Target, the anti-adapter protein IraP from Enterobacterales: MLKPSVEASTEEKQLYGIKKAVIGLIEFVTTSLEQLGVDKLNEIVDPSLDELEVIIIELDKEASNYDDLNLRQALLLSRILISDIRQKNPEICAEGSRMLRRAQIL

Starting nanobody, numbered sequentially rather than by an antibody scheme: QVQLQESGGGLVQAGGSLRLSCAASGSTFSAPIYGWYRQAPGKQREFVAISIEEYEFEAGSVKGRFTISRDNAKNTVYLQMNSLEPEDTAVYYCNVFQKRTLYWGQGTQVTVSA

Backbone model:
């Protein structure tokens, strides 16, 4: 993960911050899915799937201020994964999780 | 192992304010995600606020009244609670997620009297 230099613009620093937040969220969701499975994750309320989706949507609004296709795709895939978890299809969720873990956000 | 120590809870009148603190220790922190949650008697624990890097998100029920913030140099997360209502009475928990592990504090009681 490449940190912006001290001379980086405000825009570059803000984009880097969004990317780190999205990476953290992806790690949280994919780790929770791996450890709990789709059934248990639908029952856990910390944060709930609905709350995770709200957080993803708010990060996407911030990301829309920048032309970064990999970041926007990762956010879209994250929303799709939340939807797939709700449908309790573990094979589709495992594929979505792998795609997210390989996303080139940085 | 990460240890979390909450503080700042107590008794306050409706309309009052409290500031909760949660200090994390016991590990080197890399991009920690901090959260605040609360549990009223007989209810499920509910999300209050989360801090991811420079971004803060508060639950709709507390948005505009509660503000999460953090001090990375102190590995501490805060919850500023304003315009408190009796319905905010609960045990408040902090947590931290980092390095694929979720750690919870033991909670601090907040009681809001009418």
């Amino acid at each position: 993960m490449l940190k912006p230099s001290v001379e980086a613009s405000t825009e570059e620093k803000q984009l880097y911050g969004i990317k780190k937040a999205v990476i953290g969220l992806i790690e949280f969701v994919t780790t929770s899915l791996e450890q709990l499975g789709v059934d248990k994750l639908n029952e856990i309320v910390d944060p709930s799937l609905d709350e995770l989706e709200v957080i993803i949507i708010e990060l996407d609004k911030e990301a829309s201020n920048y032309d970064d296709l990999n970041l926007r795709q990762a956010l879209l895939l994250s929303r799709i994964l939340i939807s797939d978890i709700r449908q309790k299809n573990p094979e589709i969720c495992a594929e979505g999780s792998r795609m997210l873990r390989r996303a080139q956000i940085l | 192992q990460v240890q979390l120590q909450e503080s700042g809870g107590g008794l306050v009148q409706a309309g009052g304010s409290l500031r909760l603190s949660c200090a994390a220790s016991g590990s080197t922190f890399s991009a920690p995600i901090y959260g605040w949650y609360r549990q009223a008697p007989g209810k499920q624990r509910e999300f209050v606020a989360i801090s991811i890097e420079e971004y803060e998100f508060e639950a709709g029920s507390v948005k505009g009244r509660f503000t999460i913030s953090r001090d990375n140099a102190k590995n501490t997360v805060y919850l500023q609670m304003n315009s408190l209502e009796p319905e905010d009475t609960a045990v408040y928990y902090c947590n931290v997620f980092q390095k694929r592990t979720l750690y919870w504090g033991q909670g601090t009681q907040v009681t809001v009297s009418a």

All structures and binding effects here are model predictions, and experiments might show something different.

## Variant 1

I33V+F97M is strongly favored by the calculation over the starting nanobody, which has no reliable placement on the target. V33 in CDR1 now rests against target G24 and F28, and M97 in CDR3 lies against target E27 and F28. A smaller valine and a flexible methionine may let the binder sit closer to this helix, though their contributions cannot be separated. Both are kept, and this becomes the current lead.

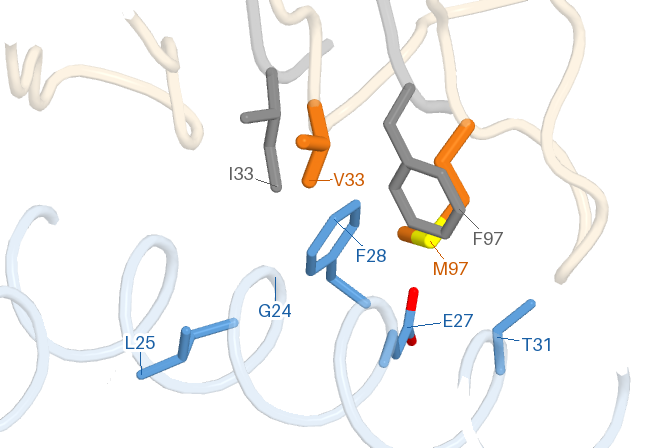
I33V and F97M near target G24, L25, E27, F28 and T31, with old side chains in gray, new ones in orange and target residues in blue. Only one of the repeated predictions is pictured each time, with dashes for its possible hydrogen bonds; only those that persist from model to model count as bonds in the text.

## Variant 2

With I52Y in CDR2, the nanobody is expected to be a much weaker binder. I52 covers target A21, G24 and L25, whereas the tyrosine variant has no dependable pose. Alanine and glycine leave a shallow patch close to the helix backbone, which probably suits isoleucine better than a long, hydroxyl-tipped ring.

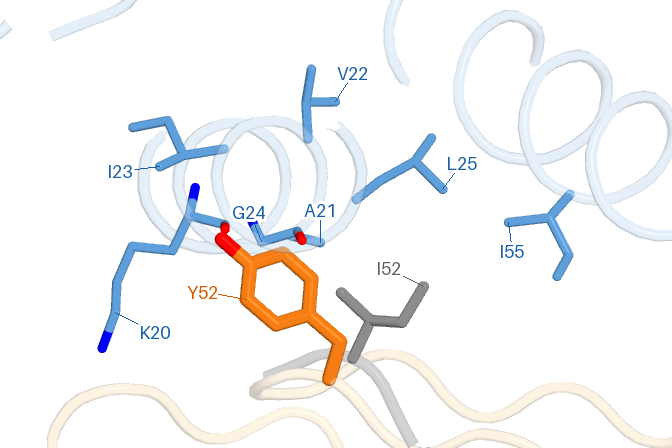
I52Y laid onto the earlier design's pose, with target K20 through L25 and I55.

## Variant 3

The calculation favors F57W, also in CDR2. F57 lies against target I55, E58 and L59. Tryptophan keeps the two hydrophobic partners and forms a hydrogen bond to E58, which phenylalanine cannot do. That bond may help in this particular background, and W57 joins the current lead.

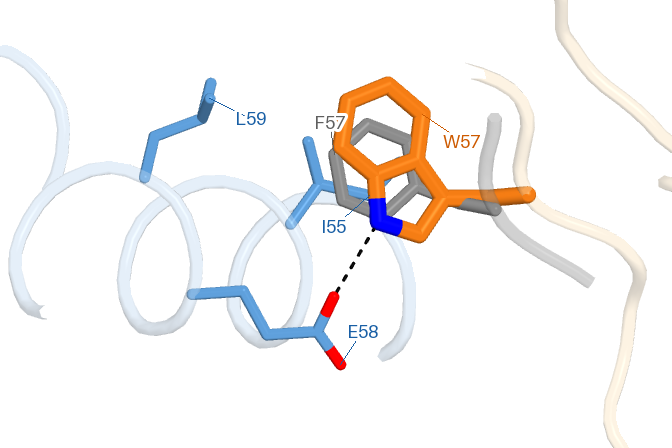
F57W beside target I55, E58 and L59.

## Variant 4

I52W+L102Q is heavily disfavored by the calculation. In the current lead, I52 sits on target A21, G24 and L25, and L102 in CDR3 on target F28, T31 and S32. The variant cannot be placed with confidence. Crowding at 52 would agree with the tyrosine result, but the polar glutamine may also be responsible.

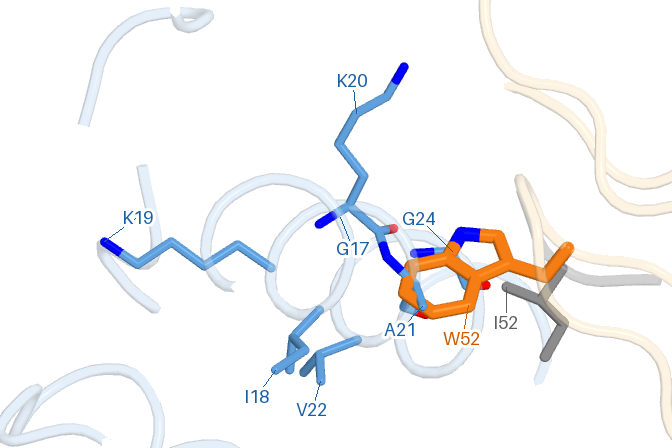
I52W laid onto the earlier design's pose, with target G17 through V22 and G24.

## Variant 5

T28I+W57Y is expected to bind more weakly than the current lead. Binder position 28, in CDR1, makes no consistent contact as either residue. Unlike W57, Y57 reaches neither target L59 nor E58, instead lying along target E51, V54 and I55 and hydrogen bonding to E51. Binder Y55 also moves, leaving target I18 and E62 for target I55 and a hydrogen bond to E58. This shift of CDR2 is a plausible cause, although T28I cannot be ruled out.

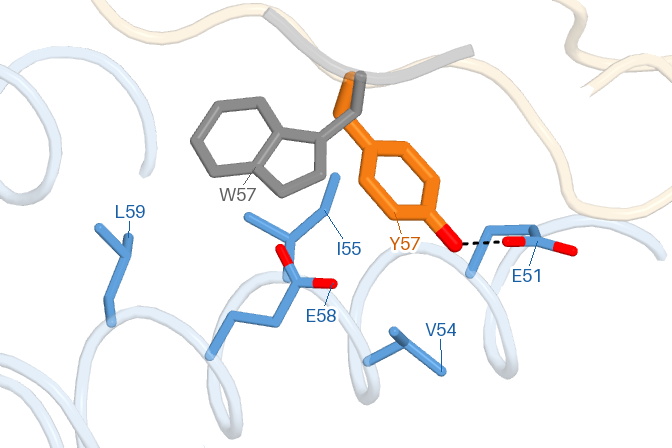
W57Y among target E51, V54, I55, E58 and L59.

## Variant 6

Y55W+W57Y, both in CDR2, is disfavored by the calculation. Binder Y55 touches target I18, A21, L59 and E62 and hydrogen bonds to E62. W55 keeps that bond, but trades packing against I18 and E62 for target I55 and E58. Y57 again turns toward target E51 and V54. Elsewhere, binder M97 gains target T31 and binder E53 loses target A21. The shared outcome with variant 5 casts suspicion on Y57, but neither variant tests it alone.

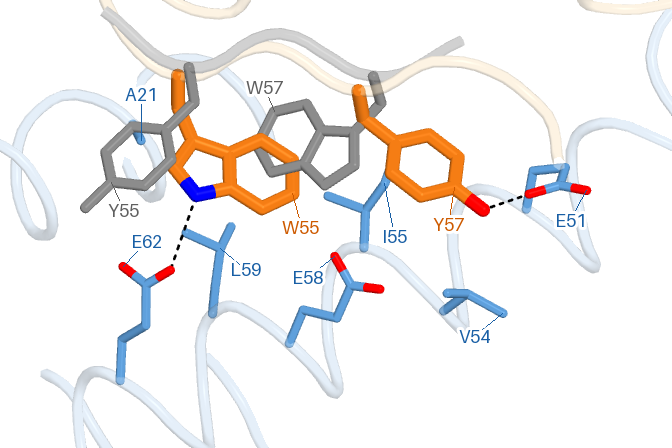
Y55W and W57Y with target A21, E51, V54, I55, E58, L59 and E62.

## Variant 7

Y55D gives what is expected to be a far weaker binder. The tyrosine's contacts with target I18, A21, L59 and E62 give way to an uncertain pose. Aspartate likely hurts in two ways, by removing a ring from a largely hydrophobic patch and by putting a negative charge near target E62.

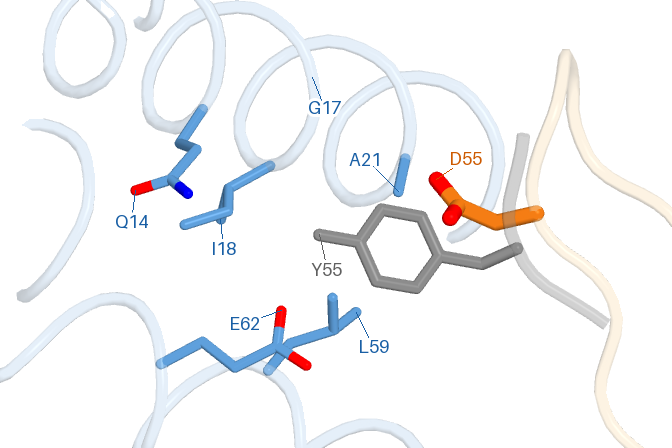
Y55D with target Q14, G17, I18, A21, L59 and E62.

## Variant 8

The calculation disfavors A59V+T101S. In CDR2, A59 only brushes target E51, and valine presses against it more fully. In CDR3, position 101 grazes target T31 and Q35 as either threonine or serine, while binder M97 gains target T31. These contacts do not explain the decline, and neither substitution is kept.

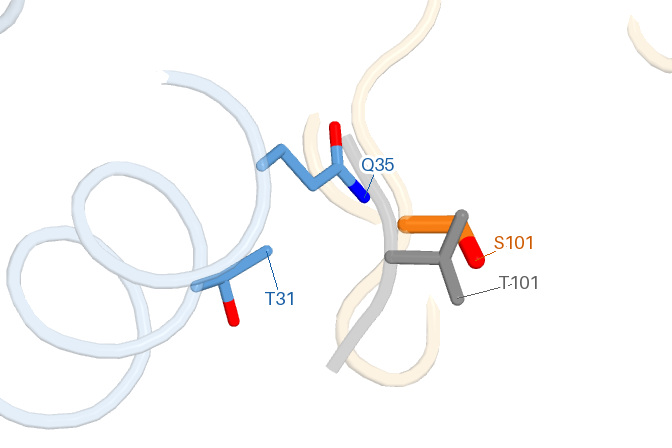
T101S near target T31 and Q35.

## Variant 9

P32K+N95Y is expected to be a stronger binder. In CDR1, P32 has no regular target partner, and lysine makes only glancing contact with target E27. At the base of CDR3, tyrosine packs against target F28, which N95 hardly reaches. Binder M97 also gains target T31. Fuller burial of the F28 ring is an appealing explanation, but the lysine's charge near E27, or the removal of proline, could contribute. Both substitutions enter the current lead.

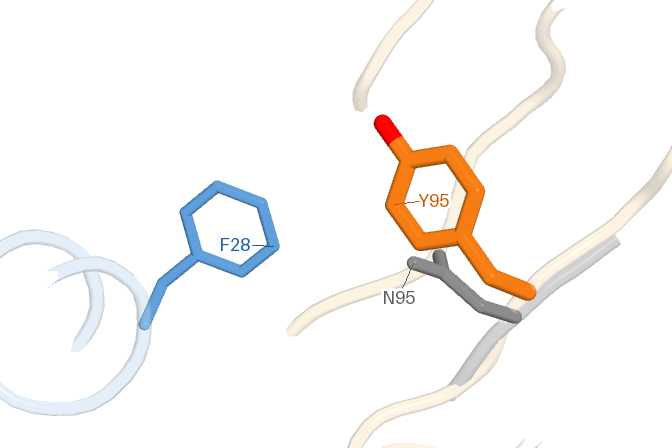
N95Y beside target F28.

## Variant 10

W57F+T101V is neither favored nor disfavored by the calculation. F57 packs against target I55, E58 and L59 without tryptophan's hydrogen bond, and V101 stays as peripheral to target T31 and Q35 as threonine. Binder R100 gains packing with target E27, while binder Y55 loses its hydrogen bond to target E62. The changes appear to be minor or to offset one another, and the current lead stands.

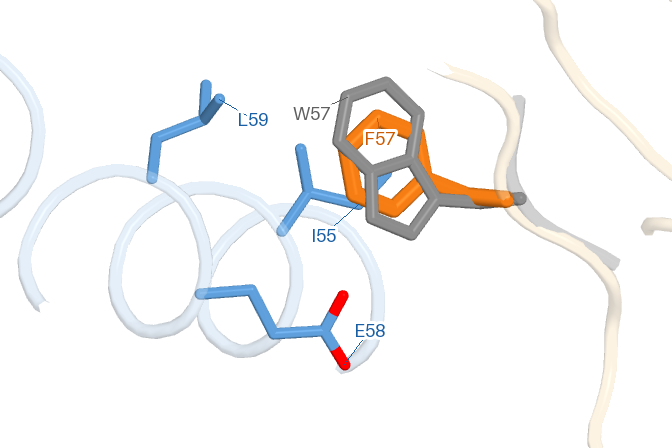
W57F with target I55, E58 and L59.

## Variant 11

W57F alone is expected to bind about as well as the current lead. Phenylalanine again covers target I55 and L59, with packing against target E58 replacing the hydrogen bond. The advantage of tryptophan in variant 3 does not reappear, which suggests that it depends on the background and that the bond is dispensable here. W57 is retained.

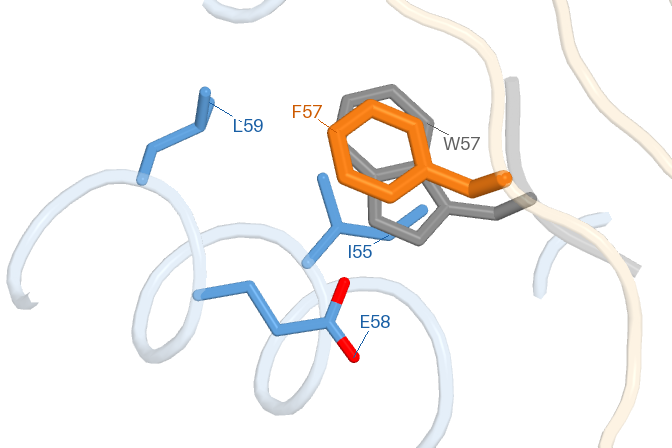
The single substitution W57F next to target I55, E58 and L59.

## Variant 12

K99D in CDR3 leaves the predicted binding essentially unchanged. Neither side chain has a lasting contact with the target, which probably explains why reversing the charge is tolerated. Binder R100 gains packing with target E27, and binder V33 loses target G24. The current lead keeps K99.

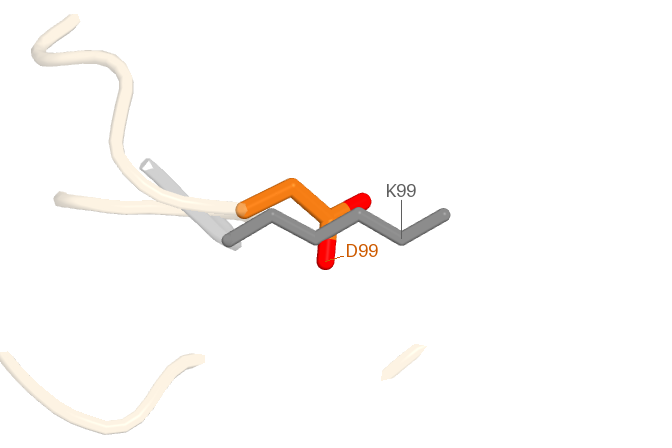
K99D, with no target residue close enough to be drawn.

## Variant 13

Y55N is disfavored by the calculation. Asparagine only skims target G17 and A21, giving up tyrosine's packing against target I18, L59 and E62 and its hydrogen bond to E62. The penalty is milder than for the similarly sized aspartate, suggesting that losing the ring is costly and that a negative charge adds to the cost.

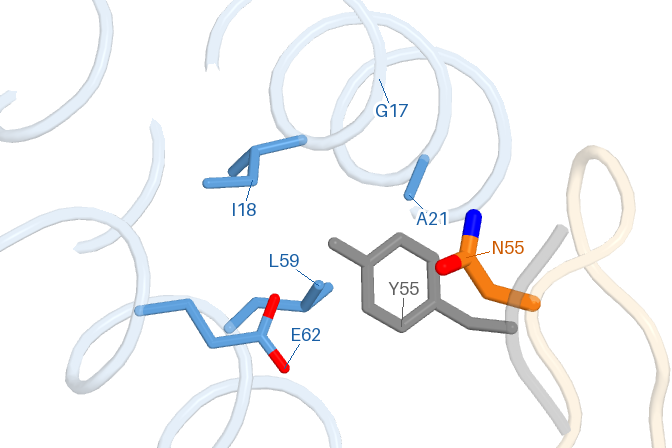
Y55N with target G17, I18, A21, L59 and E62.

## Variant 14

The CDR2 pair I52S+E53V is expected to be a much weaker binder. In the current lead, I52 covers target A21, G24 and L25, while E53 lies against target K20 and A21 and forms a salt bridge with K20. No trustworthy pose emerges for the variant. Serine offers little hydrophobic surface and valine cannot pair with lysine, so either loss could be responsible.

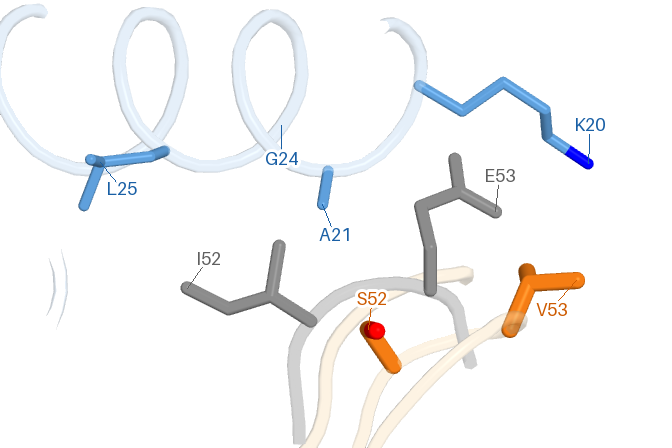
I52S and E53V laid onto the earlier design's pose, with target K20, A21, G24 and L25.

## Variant 15

The calculation strongly disfavors M97I+T101L in CDR3. I97 has the same partners as methionine, target E27, F28 and T31, and L101 remains at the fringe of target T31 and Q35. Elsewhere, binder L102 loses target F28 and binder E53 loses target A21, while binder F47 meets target S48 and the backbone of binder G60 hydrogen bonds to target E51. Branched isoleucine may fit less easily than methionine and tilt the nanobody, but the local contacts do not account for so large an effect, and the substitutions are not tested separately.

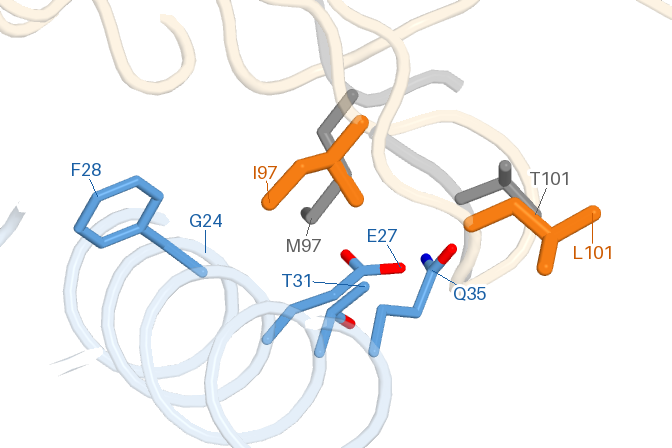
M97I and T101L with target G24, E27, F28, T31 and Q35.

## Variant 16

E53R is expected to weaken binding sharply. Arginine still lies against target K20 and A21, but its salt bridge is to target E27 instead of K20. Binder Y55 gains target G17 and loses packing with target E62, and binder R100 loses its hydrogen bond to target T30. The new bridge apparently cannot make up for placing a positive charge beside K20 and disturbing other contacts.

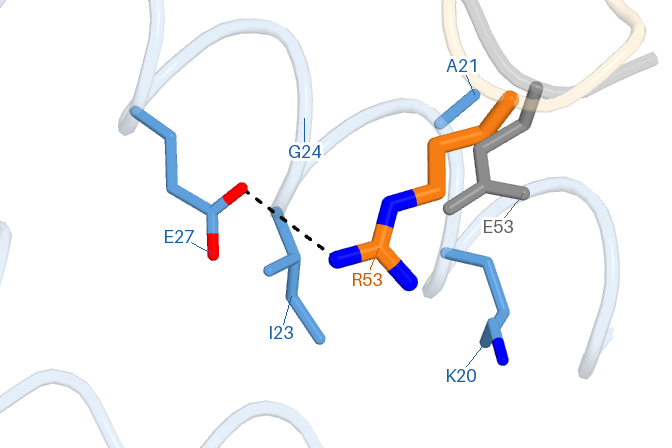
E53R among target K20, A21, I23, G24 and E27.

## Variant 17

V33Y is heavily disfavored by the calculation. Valine touches both target G24 and F28, whereas tyrosine keeps G24, loses F28 and hydrogen bonds to target E27. The ring is probably too large for this close approach to the helix, and the added bond does not appear to compensate.

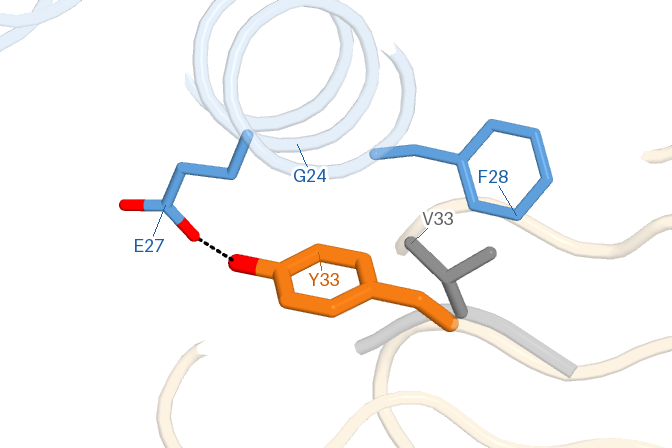
V33Y with target G24, E27 and F28.

## Variant 18

With T101H+L102T in CDR3, the nanobody is expected to be a weaker binder. Histidine packs against target Q35, which T101 only grazes. T102 preserves the backbone hydrogen bond to Q35 but loses leucine's packing against target F28, T31 and S32. Binder V33 also loses target G24, and binder Y55 no longer packs against target E62. The shorter, more polar residue at 102 seems the likelier cause, though it is not isolated.

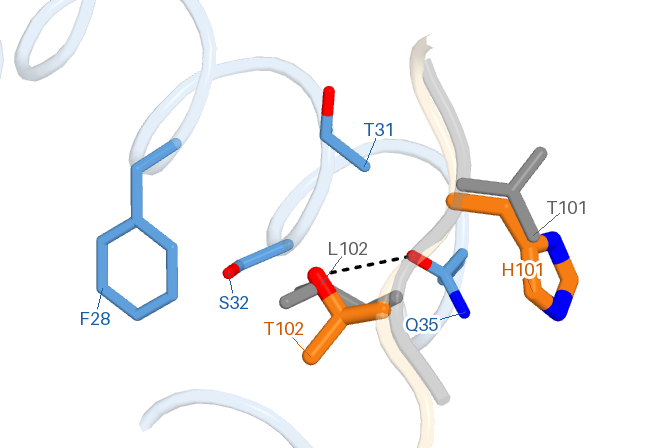
T101H and L102T with target F28, T31, S32 and Q35.

## Variant 19

V33Y+I52D is strongly disfavored by the calculation. V33 and I52 approach target G24 together, with V33 extending to target F28 and I52 to target A21 and L25. The variant has no reliable pose. V33Y is already costly alone, and aspartate probably compounds the problem by bringing a charge to a nonpolar patch.

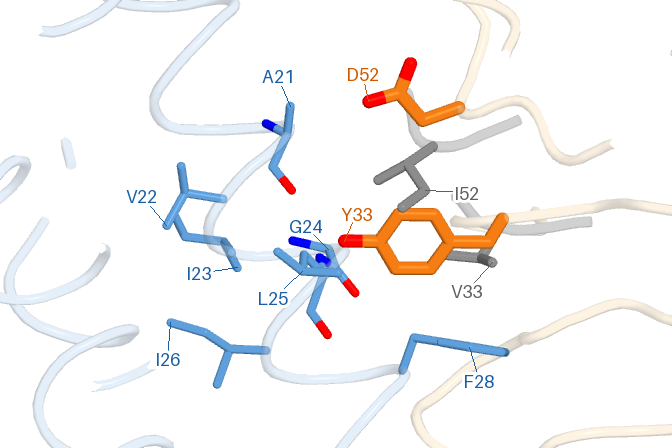
V33Y and I52D laid onto the earlier design's pose, with target A21 through I26 and F28.

## What the predictions favor

The best design overall is variant 9, which carries P32K+I33V+F57W+N95Y+F97M. It has a confidently modelled interface and is expected to be a far stronger binder than the starting nanobody.

Final sequence: QVQLQESGGGLVQAGGSLRLSCAASGSTFSAKVYGWYRQAPGKQREFVAISIEEYEWEAGSVKGRFTISRDNAKNTVYLQMNSLEPEDTAVYYCYVMQKRTLYWGQGTQVTVSA

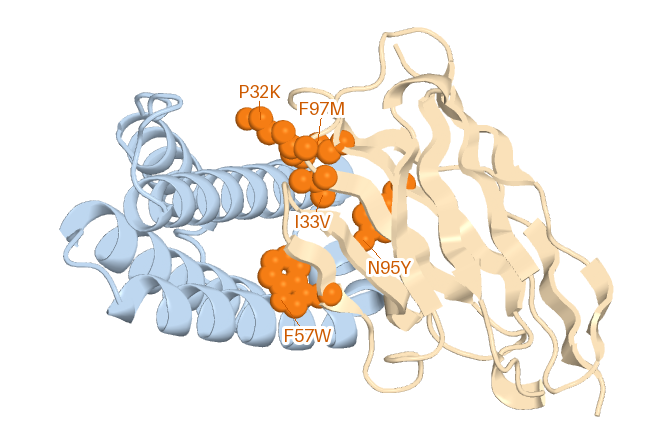
The whole final complex, with the target in pale blue, the binder in pale orange and the side chains that differ from the start as orange spheres.

The predictions favor close hydrophobic coverage of the target helix from A21 to S32. Target F28 is surrounded by binder V33, I50, Y95, M97 and L102, while binder I52 covers target A21, G24 and L25. The preferred set has compact aliphatic residues at 33 and 52, flexible methionine at 97, tyrosine at 95 and leucine at 102. Support is most direct at 33 and 52, since the other positions change only in pairs.

In the rest of CDR2, the calculation prefers glutamate at 53 opposite target K20, and tyrosine at 55 to span target I18 and L59 and reach E62. Either tryptophan or phenylalanine serves at 57, against target I55 and L59.

Binder R100 forms a salt bridge with target E34, hydrogen bonds to target T30, T31 and the E27 backbone, and packs against target T31 and L100. Framework R45 and F47 rest on target I44 and E51, respectively. These residues and binder I50 are never varied, so their importance is inferred from structure alone. Binder position 99 tolerates a charge reversal.

The predictions argue against aromatic bulk at 33 or 52, a positive charge at 53, and short polar or acidic residues at 55. Less certainly, they also discourage tyrosine at 57, isoleucine at 97 and polar residues at 52 or 102. A new hydrogen bond or salt bridge is not expected to help when it displaces existing packing or charge pairing.